Nanobody design against valyl-tRNA synthetase

The target is valyl-tRNA synthetase from Betaproteobacteria.

Target sequence: MTRRAAIILGALLPSLALAHGHPGTIDPASPDAWQYRLCGEMATVAIQALHDRDRGRPMKAYPDNGGPAAAIANAIARRVFEEPQISSPKKAETFGRGYCMERLQKQD

Starting nanobody, numbered sequentially along the chain rather than by an antibody scheme: EVQLQASGGGFVQPGGSLRLSCAASGSISSFDAMGWFRQAPGKEREFVSAIRTGGSGTSYYADSVKGRFTISRDNSKNTVYLQMNSLRAEDTATYYCAPILMFGGDPFVKYWGQGTQVTVSS

All structures and binding effects here, however plausible, are computed predictions and not measurements.

The first step is G105I in the binder's CDR3, which, from what the model says, likely diminishes binding greatly. Gly105 has no steady target contact, yet with isoleucine there the binder cannot be placed reliably. The loop may need glycine's flexibility or small size. The starting design remains the template.

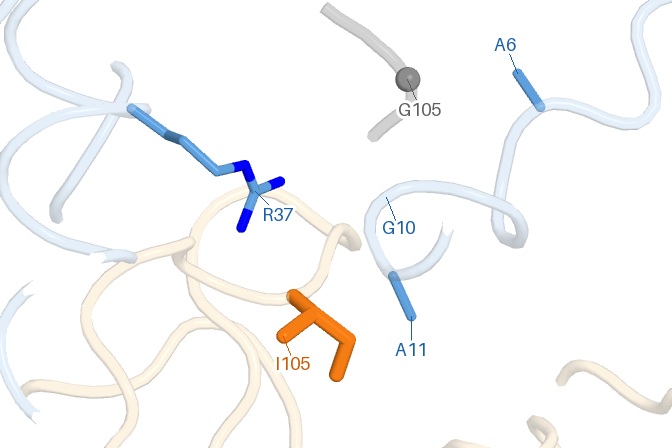
G105I, overlaid on the earlier pose near target Ala6, Gly10, Ala11 and Arg37, with the old side chain gray, the new one orange and target residues blue. The close-ups each come from a single predicted structure, whose polar contacts are dashed; only those that persist from model to model count as bonds in the text.

The next step combines S29D and S30R in CDR1 with D106S and F108L in CDR3, and the predicted verdict is much worse binding. In the template, both serines graze target Pro68, Asp106 has no steady partner, and Phe108 rests on target Arg37 and Leu38. The variant has no dependable pose and is dropped. Losing the aromatic ring may matter, but no change is tested alone.

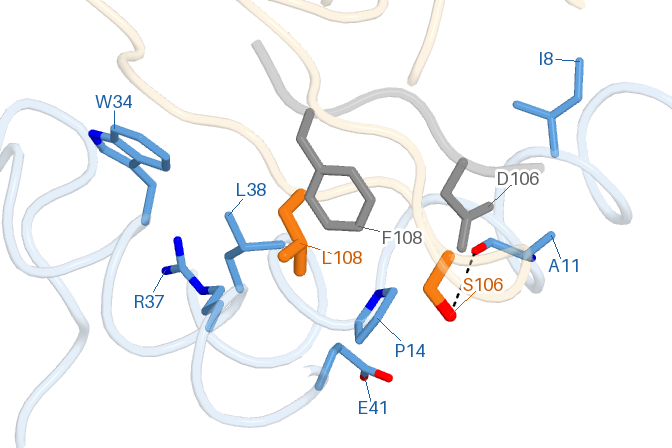
F108L and D106S, with target Trp34, Arg37, Leu38 and Glu41.

Judged against the template, F31I in CDR1 with L101F in CDR3 confers improved binding in the model. Residue 31 only brushes target Pro68 either way. Leu101 lies against target Trp34, Leu38 and Pro68; in a shifted pose, Phe101 keeps Trp34 and Leu38 and trades Pro68 for Ala69, Leu104 and Gln107. The larger ring plausibly covers this mostly hydrophobic patch better, though the changes are not separated. Although binder Glu1 now sits near the like-charged target Asp108, this variant becomes the template.

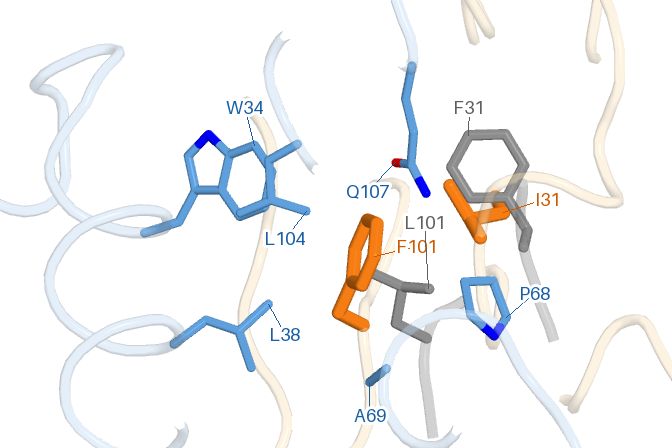
L101F and F31I, with target Trp34, Leu38, Pro68, Ala69, Leu104 and Gln107.

P107M in CDR3 is expected to strengthen the complex considerably. Pro107 makes glancing contact with target Ile7 and Arg37, and Met107 only with Arg37, so the contacts do not explain the gain. The pose shifts, and removing proline's backbone constraint may let the loop settle better. Met107 is carried forward.

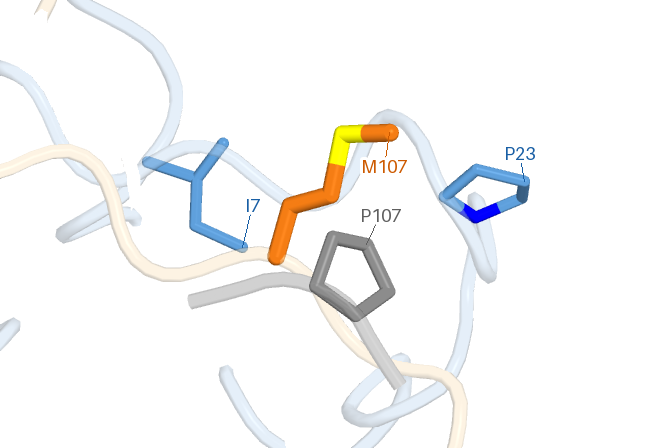
P107M, with target Ile7 and Pro23.

According to the model, K110G in CDR3 likely reduces binding sharply. Lys110 lies along target Trp34, hydrogen-bonds to it through the backbone and forms a salt bridge with target Asp108. Glycine offers neither the long aliphatic chain nor the charge, which probably explains why no reliable pose emerges. The lysine stays.

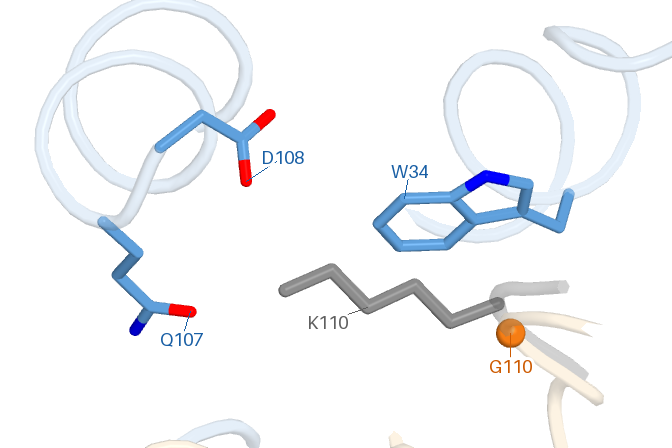
K110G, overlaid on the earlier pose beside target Trp34, Gln107 and Asp108.

For D106E with F108Y, both in CDR3, the computed binding verdict is roughly steady. Asp106 sits near the like-charged target Glu41, whereas Glu106, in a shifted pose, skims target Arg4, Ala6 and Ile8. Tyr108 meets target Arg37 and Leu38 just as phenylalanine does, suggesting that either ring can serve, and binder Phe103 picks up Leu38. The template is unchanged.

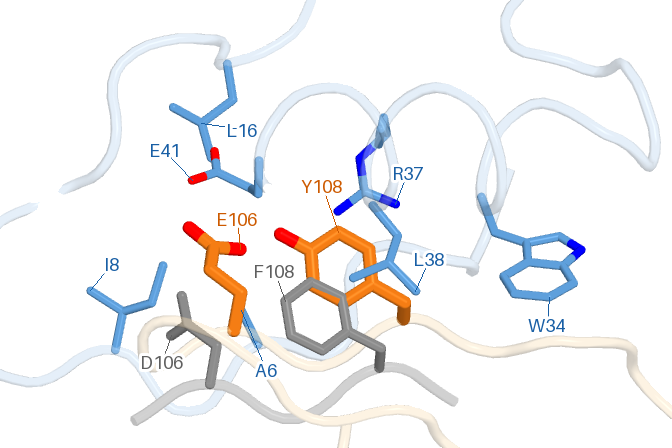
F108Y and D106E, with target Ala6, Ile8, Arg37, Leu38 and Glu41.

Against the same template, D106V alone confers greatly diminished predicted binding. It removes the negative charge near target Glu41, but the binder adopts a different pose, with Val106 on target Trp34 and Pro68. Those residues belong to the patch that binder Phe101 and Lys110 otherwise use, so the valine may favor a poorer docking arrangement in this background. It is not adopted at this step.

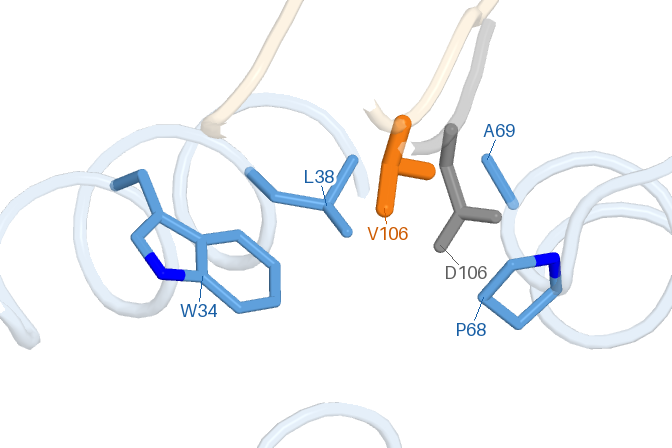
D106V, with the old binder overlaid on the new pose, near target Trp34, Leu38, Pro68 and Ala69.

Together, I31R and D32N in CDR1, R52L in CDR2 and F108K in CDR3 are expected to weaken the complex severely. Ile31 hardly touches the target, but Asp32 leans on target Pro68 and hydrogen-bonds to the Ala69 backbone, Arg52 forms a salt bridge with target Asp64, and Phe108 covers target Arg37 and Leu38. Lys108 would also bring positive charge near that arginine. The variant has no trustworthy pose, and the cause cannot be narrowed to one change. None is kept.

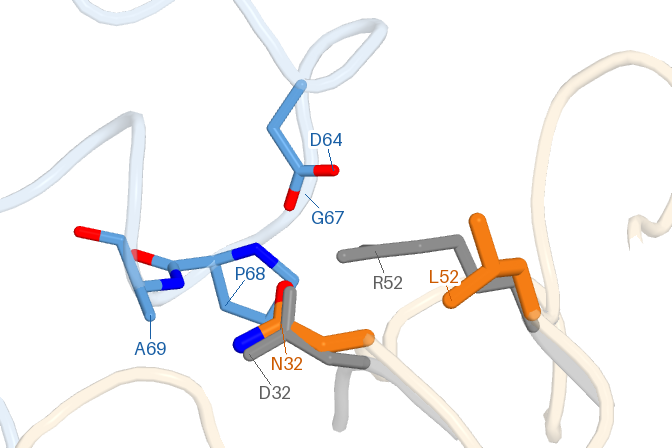
D32N and R52L, overlaid on the earlier pose, with target Asp64, Gly67, Pro68 and Ala69.

The model says that D32R in CDR1 likely diminishes binding by a wide margin. Asp32 meets target Pro68 and Ala69 at the start of a helix, where exposed backbone NH groups typically suit a short hydrogen-bond acceptor. Arginine is long, positive and a donor, a probable mismatch, and the binder no longer docks convincingly. Asp32 remains.

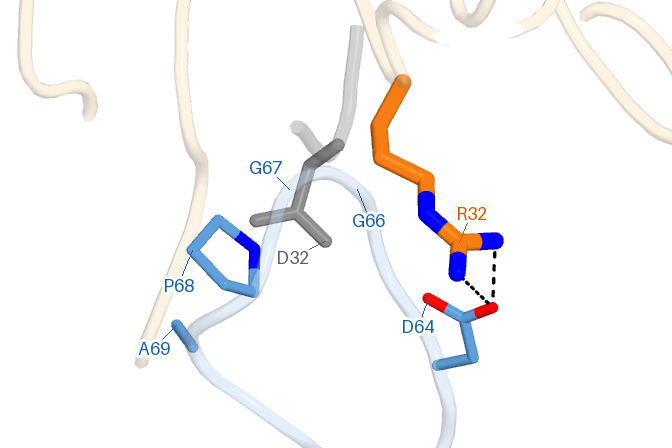
D32R, with target Asp64, Gly66, Gly67, Pro68 and Ala69.

The predicted verdict on F103I in CDR3 is much worse binding. Phe103 sits between target helices, touching Glu41, Met42, Val45, Tyr62, Ala69, Ala70 and Ala73. With isoleucine the pose shifts and the contacts with Val45 and Ala70 disappear. Hydrophobicity alone seems insufficient without the ring's reach, and the template keeps Phe103.

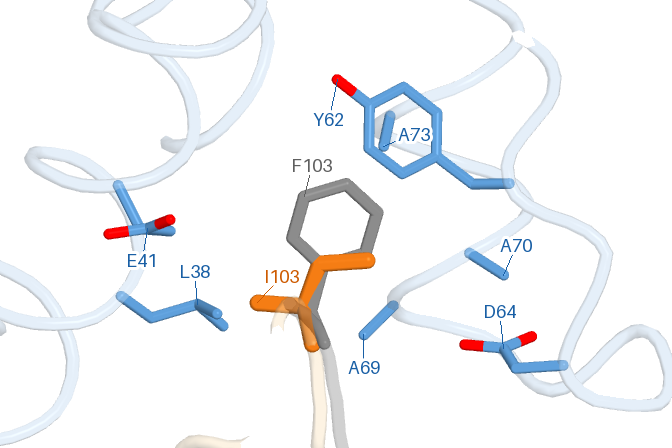
F103I, with target Glu41, Tyr62, Ala69, Ala70 and Ala73.

Compared with the template, S29N, S30E and I31E in CDR1 plus S56F in CDR2 confer far weaker modelled binding. Residue 29 loses its faint touch on target Pro68. Residues 30 and 31 still graze Pro68, the former also target Gln107, and residue 56 has no steady contact either way. Binder Phe101 gains target Ala69. These small differences do not explain the loss, though the added negative charge could contribute. The set is discarded.

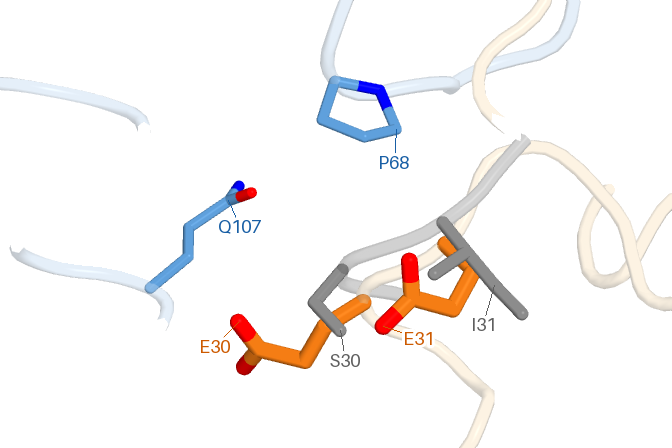
S30E and I31E, with target Pro68 and Gln107.

F108N in CDR3 is expected to weaken the complex greatly. Phe108 lies against target Arg37 and Leu38; in a shifted pose, Asn108 still touches Leu38 but hydrogen-bonds to Arg37 instead. That bond apparently cannot replace a broad aromatic face, a reading consistent with the tolerance of tyrosine. Phe108 is retained.

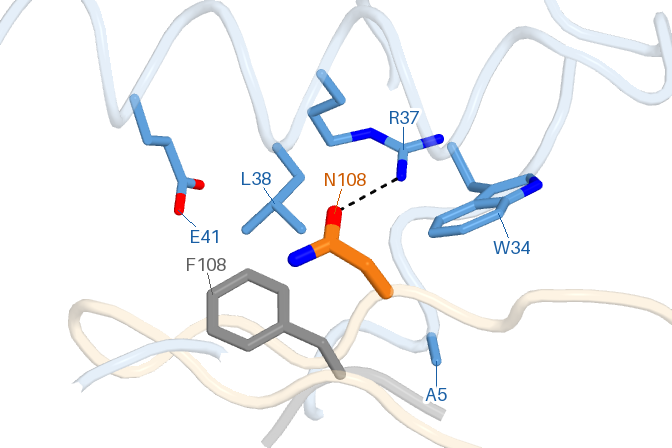
F108N, with target Trp34, Arg37, Leu38 and Glu41.

From what the model says, I31F in CDR1 with I100V, D106V and M107I in CDR3 likely enhances binding. The restored Phe31 still only skims target Pro68, and residue 100 has no steady contact before or after. As the pose shifts, residue 106 leaves the like-charged target Glu41 to rest on target Asp27. Where Met107 grazed target Arg37, Ile107 lies along target Pro23, Gly24 and Thr25 and forms backbone-to-backbone hydrogen bonds with Thr25 and Asp27. Binder Phe47, Tyr60 and Met102 also gather on Pro23.

Valine and isoleucine favor an extended backbone, which may help CDR3 pair with this target loop. No single change can be credited, and the earlier result for D106V alone suggests that its effect depends on the accompanying changes. All four enter the template.

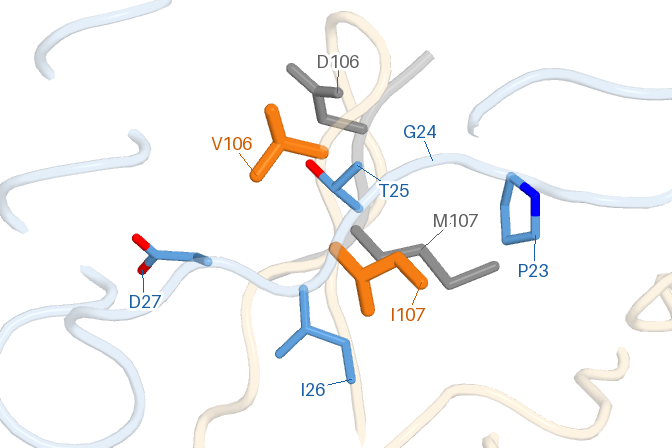
M107I and D106V, with the old binder overlaid on the new pose, beside target Pro23 through Asp27.

For V109H in CDR3, the modelled binding verdict is much worse. Val109 sits against target Ser30 and hydrogen-bonds to it through the backbone, while His109 merely brushes target Trp34. The pose shifts: binder Phe101 and Phe108 gain target Ala69 and Glu41 respectively, but framework Phe37 loses target Ile26, and Phe47 and Tyr60 lose target Pro23. The bulkier, more polar ring seems to disturb the grip on the target loop, so Val109 stays.

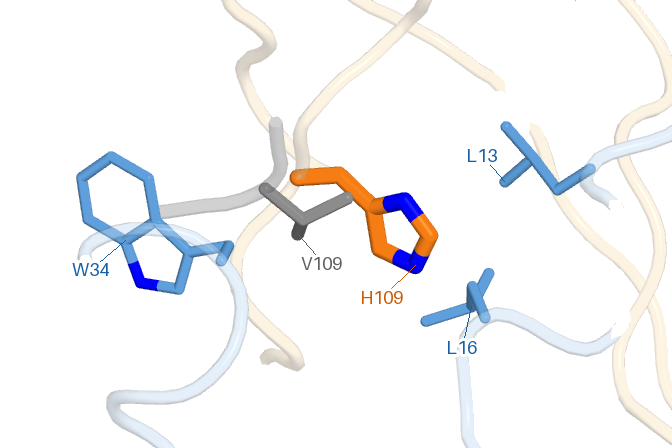
V109H, with the old binder overlaid on the new pose, near target Leu13, Leu16 and Trp34.

Relative to the template, F103V in CDR3 confers greatly reduced predicted binding. Valine keeps target Glu41, Met42 and Ala69 but no longer reaches Val45, Tyr62, Ala70 or Ala73. Binder Asp32 and Phe101 gain packing against Ala69, while Val109 loses its packing against target Ser30. As with isoleucine, a smaller side chain appears to underfill the pocket, and the change is dropped.

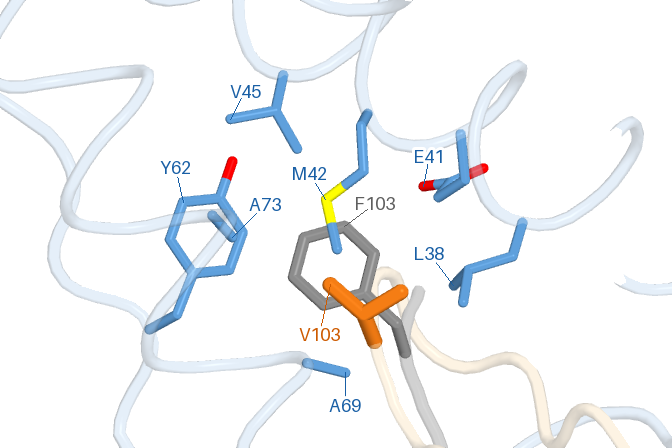
F103V, with target Glu41, Met42, Val45, Tyr62, Ala69 and Ala73.

I107F in CDR3 is expected to weaken the complex drastically. Ile107 fits along target Pro23 to Thr25, its backbone bonded to Thr25 and Asp27, whereas the phenylalanine variant yields no credible pose. The ring may be too bulky to let the backbones pair. Ile107 is kept.

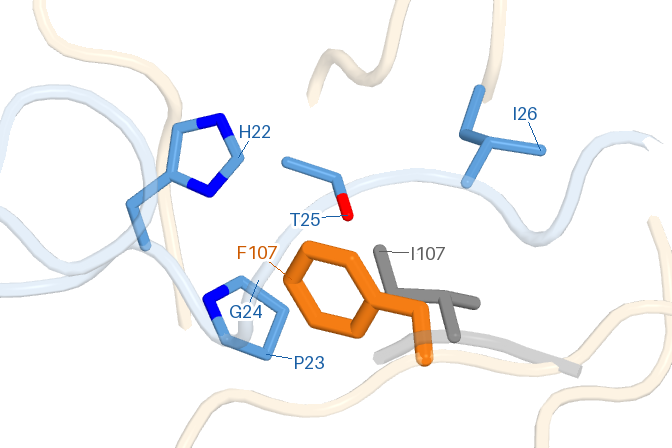
I107F, overlaid on the earlier pose, with target His22 through Ile26.

The model indicates that I28T in CDR1 likely enhances binding. Neither isoleucine nor threonine has a steady target contact, so the gain is unexplained by contacts; an indirect effect on CDR1 shape is possible. Thr28 joins the template.

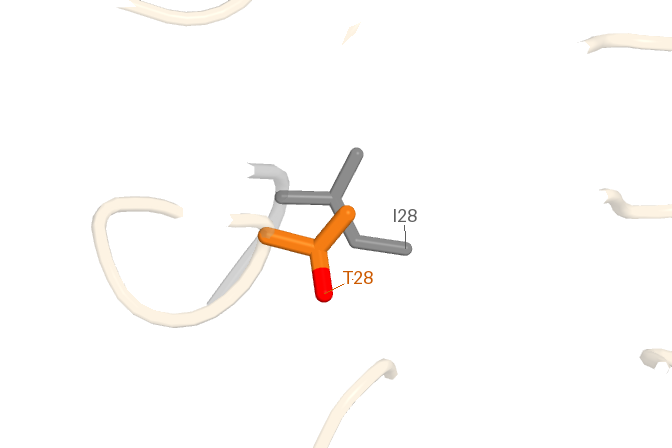
I28T, with no target residue close enough to be drawn.

That variant is the best design overall, with a confidently modelled interface and far better predicted binding than the start. Its net changes are I28T, I100V, L101F, D106V and P107I.

Final sequence: EVQLQASGGGFVQPGGSLRLSCAASGSTSSFDAMGWFRQAPGKEREFVSAIRTGGSGTSYYADSVKGRFTISRDNSKNTVYLQMNSLRAEDTATYYCAPVFMFGGVIFVKYWGQGTQVTVSS

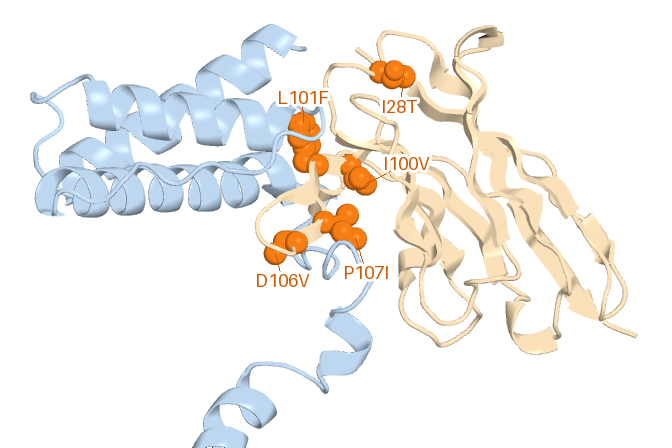
The whole final complex, with the target pale blue, the binder pale orange and side chains that differ from the start as orange spheres.

For this target, the predictions favor a CDR3 that sets aromatic rings against the helices. Binder Phe103 fills the pocket around target Met42, Val45, Tyr62 and Ala73; Phe101 covers target Trp34, Leu38, Pro68 and Leu104; and Phe108, where tyrosine also appears tolerated, lies on target Arg37 and Leu38. They also favor an adaptable, compact stretch of Gly105, Val106, Ile107 and Val109 running along target Pro23 to Ser30 with backbone hydrogen bonds, supported by framework Phe37, Phe47 and Tyr60. The favored polar anchors are binder Asp32, bonded to the target Ala69 backbone, and Lys110, lying on target Trp34 and paired with target Asp108.

The predictions argue against smaller aliphatic residues at binder position 103, a small polar residue at 108, isoleucine at 105, phenylalanine at 107, histidine at 109, arginine at 32 and glycine at 110. They support Val106 only alongside the changes it arrived with, which include Ile107.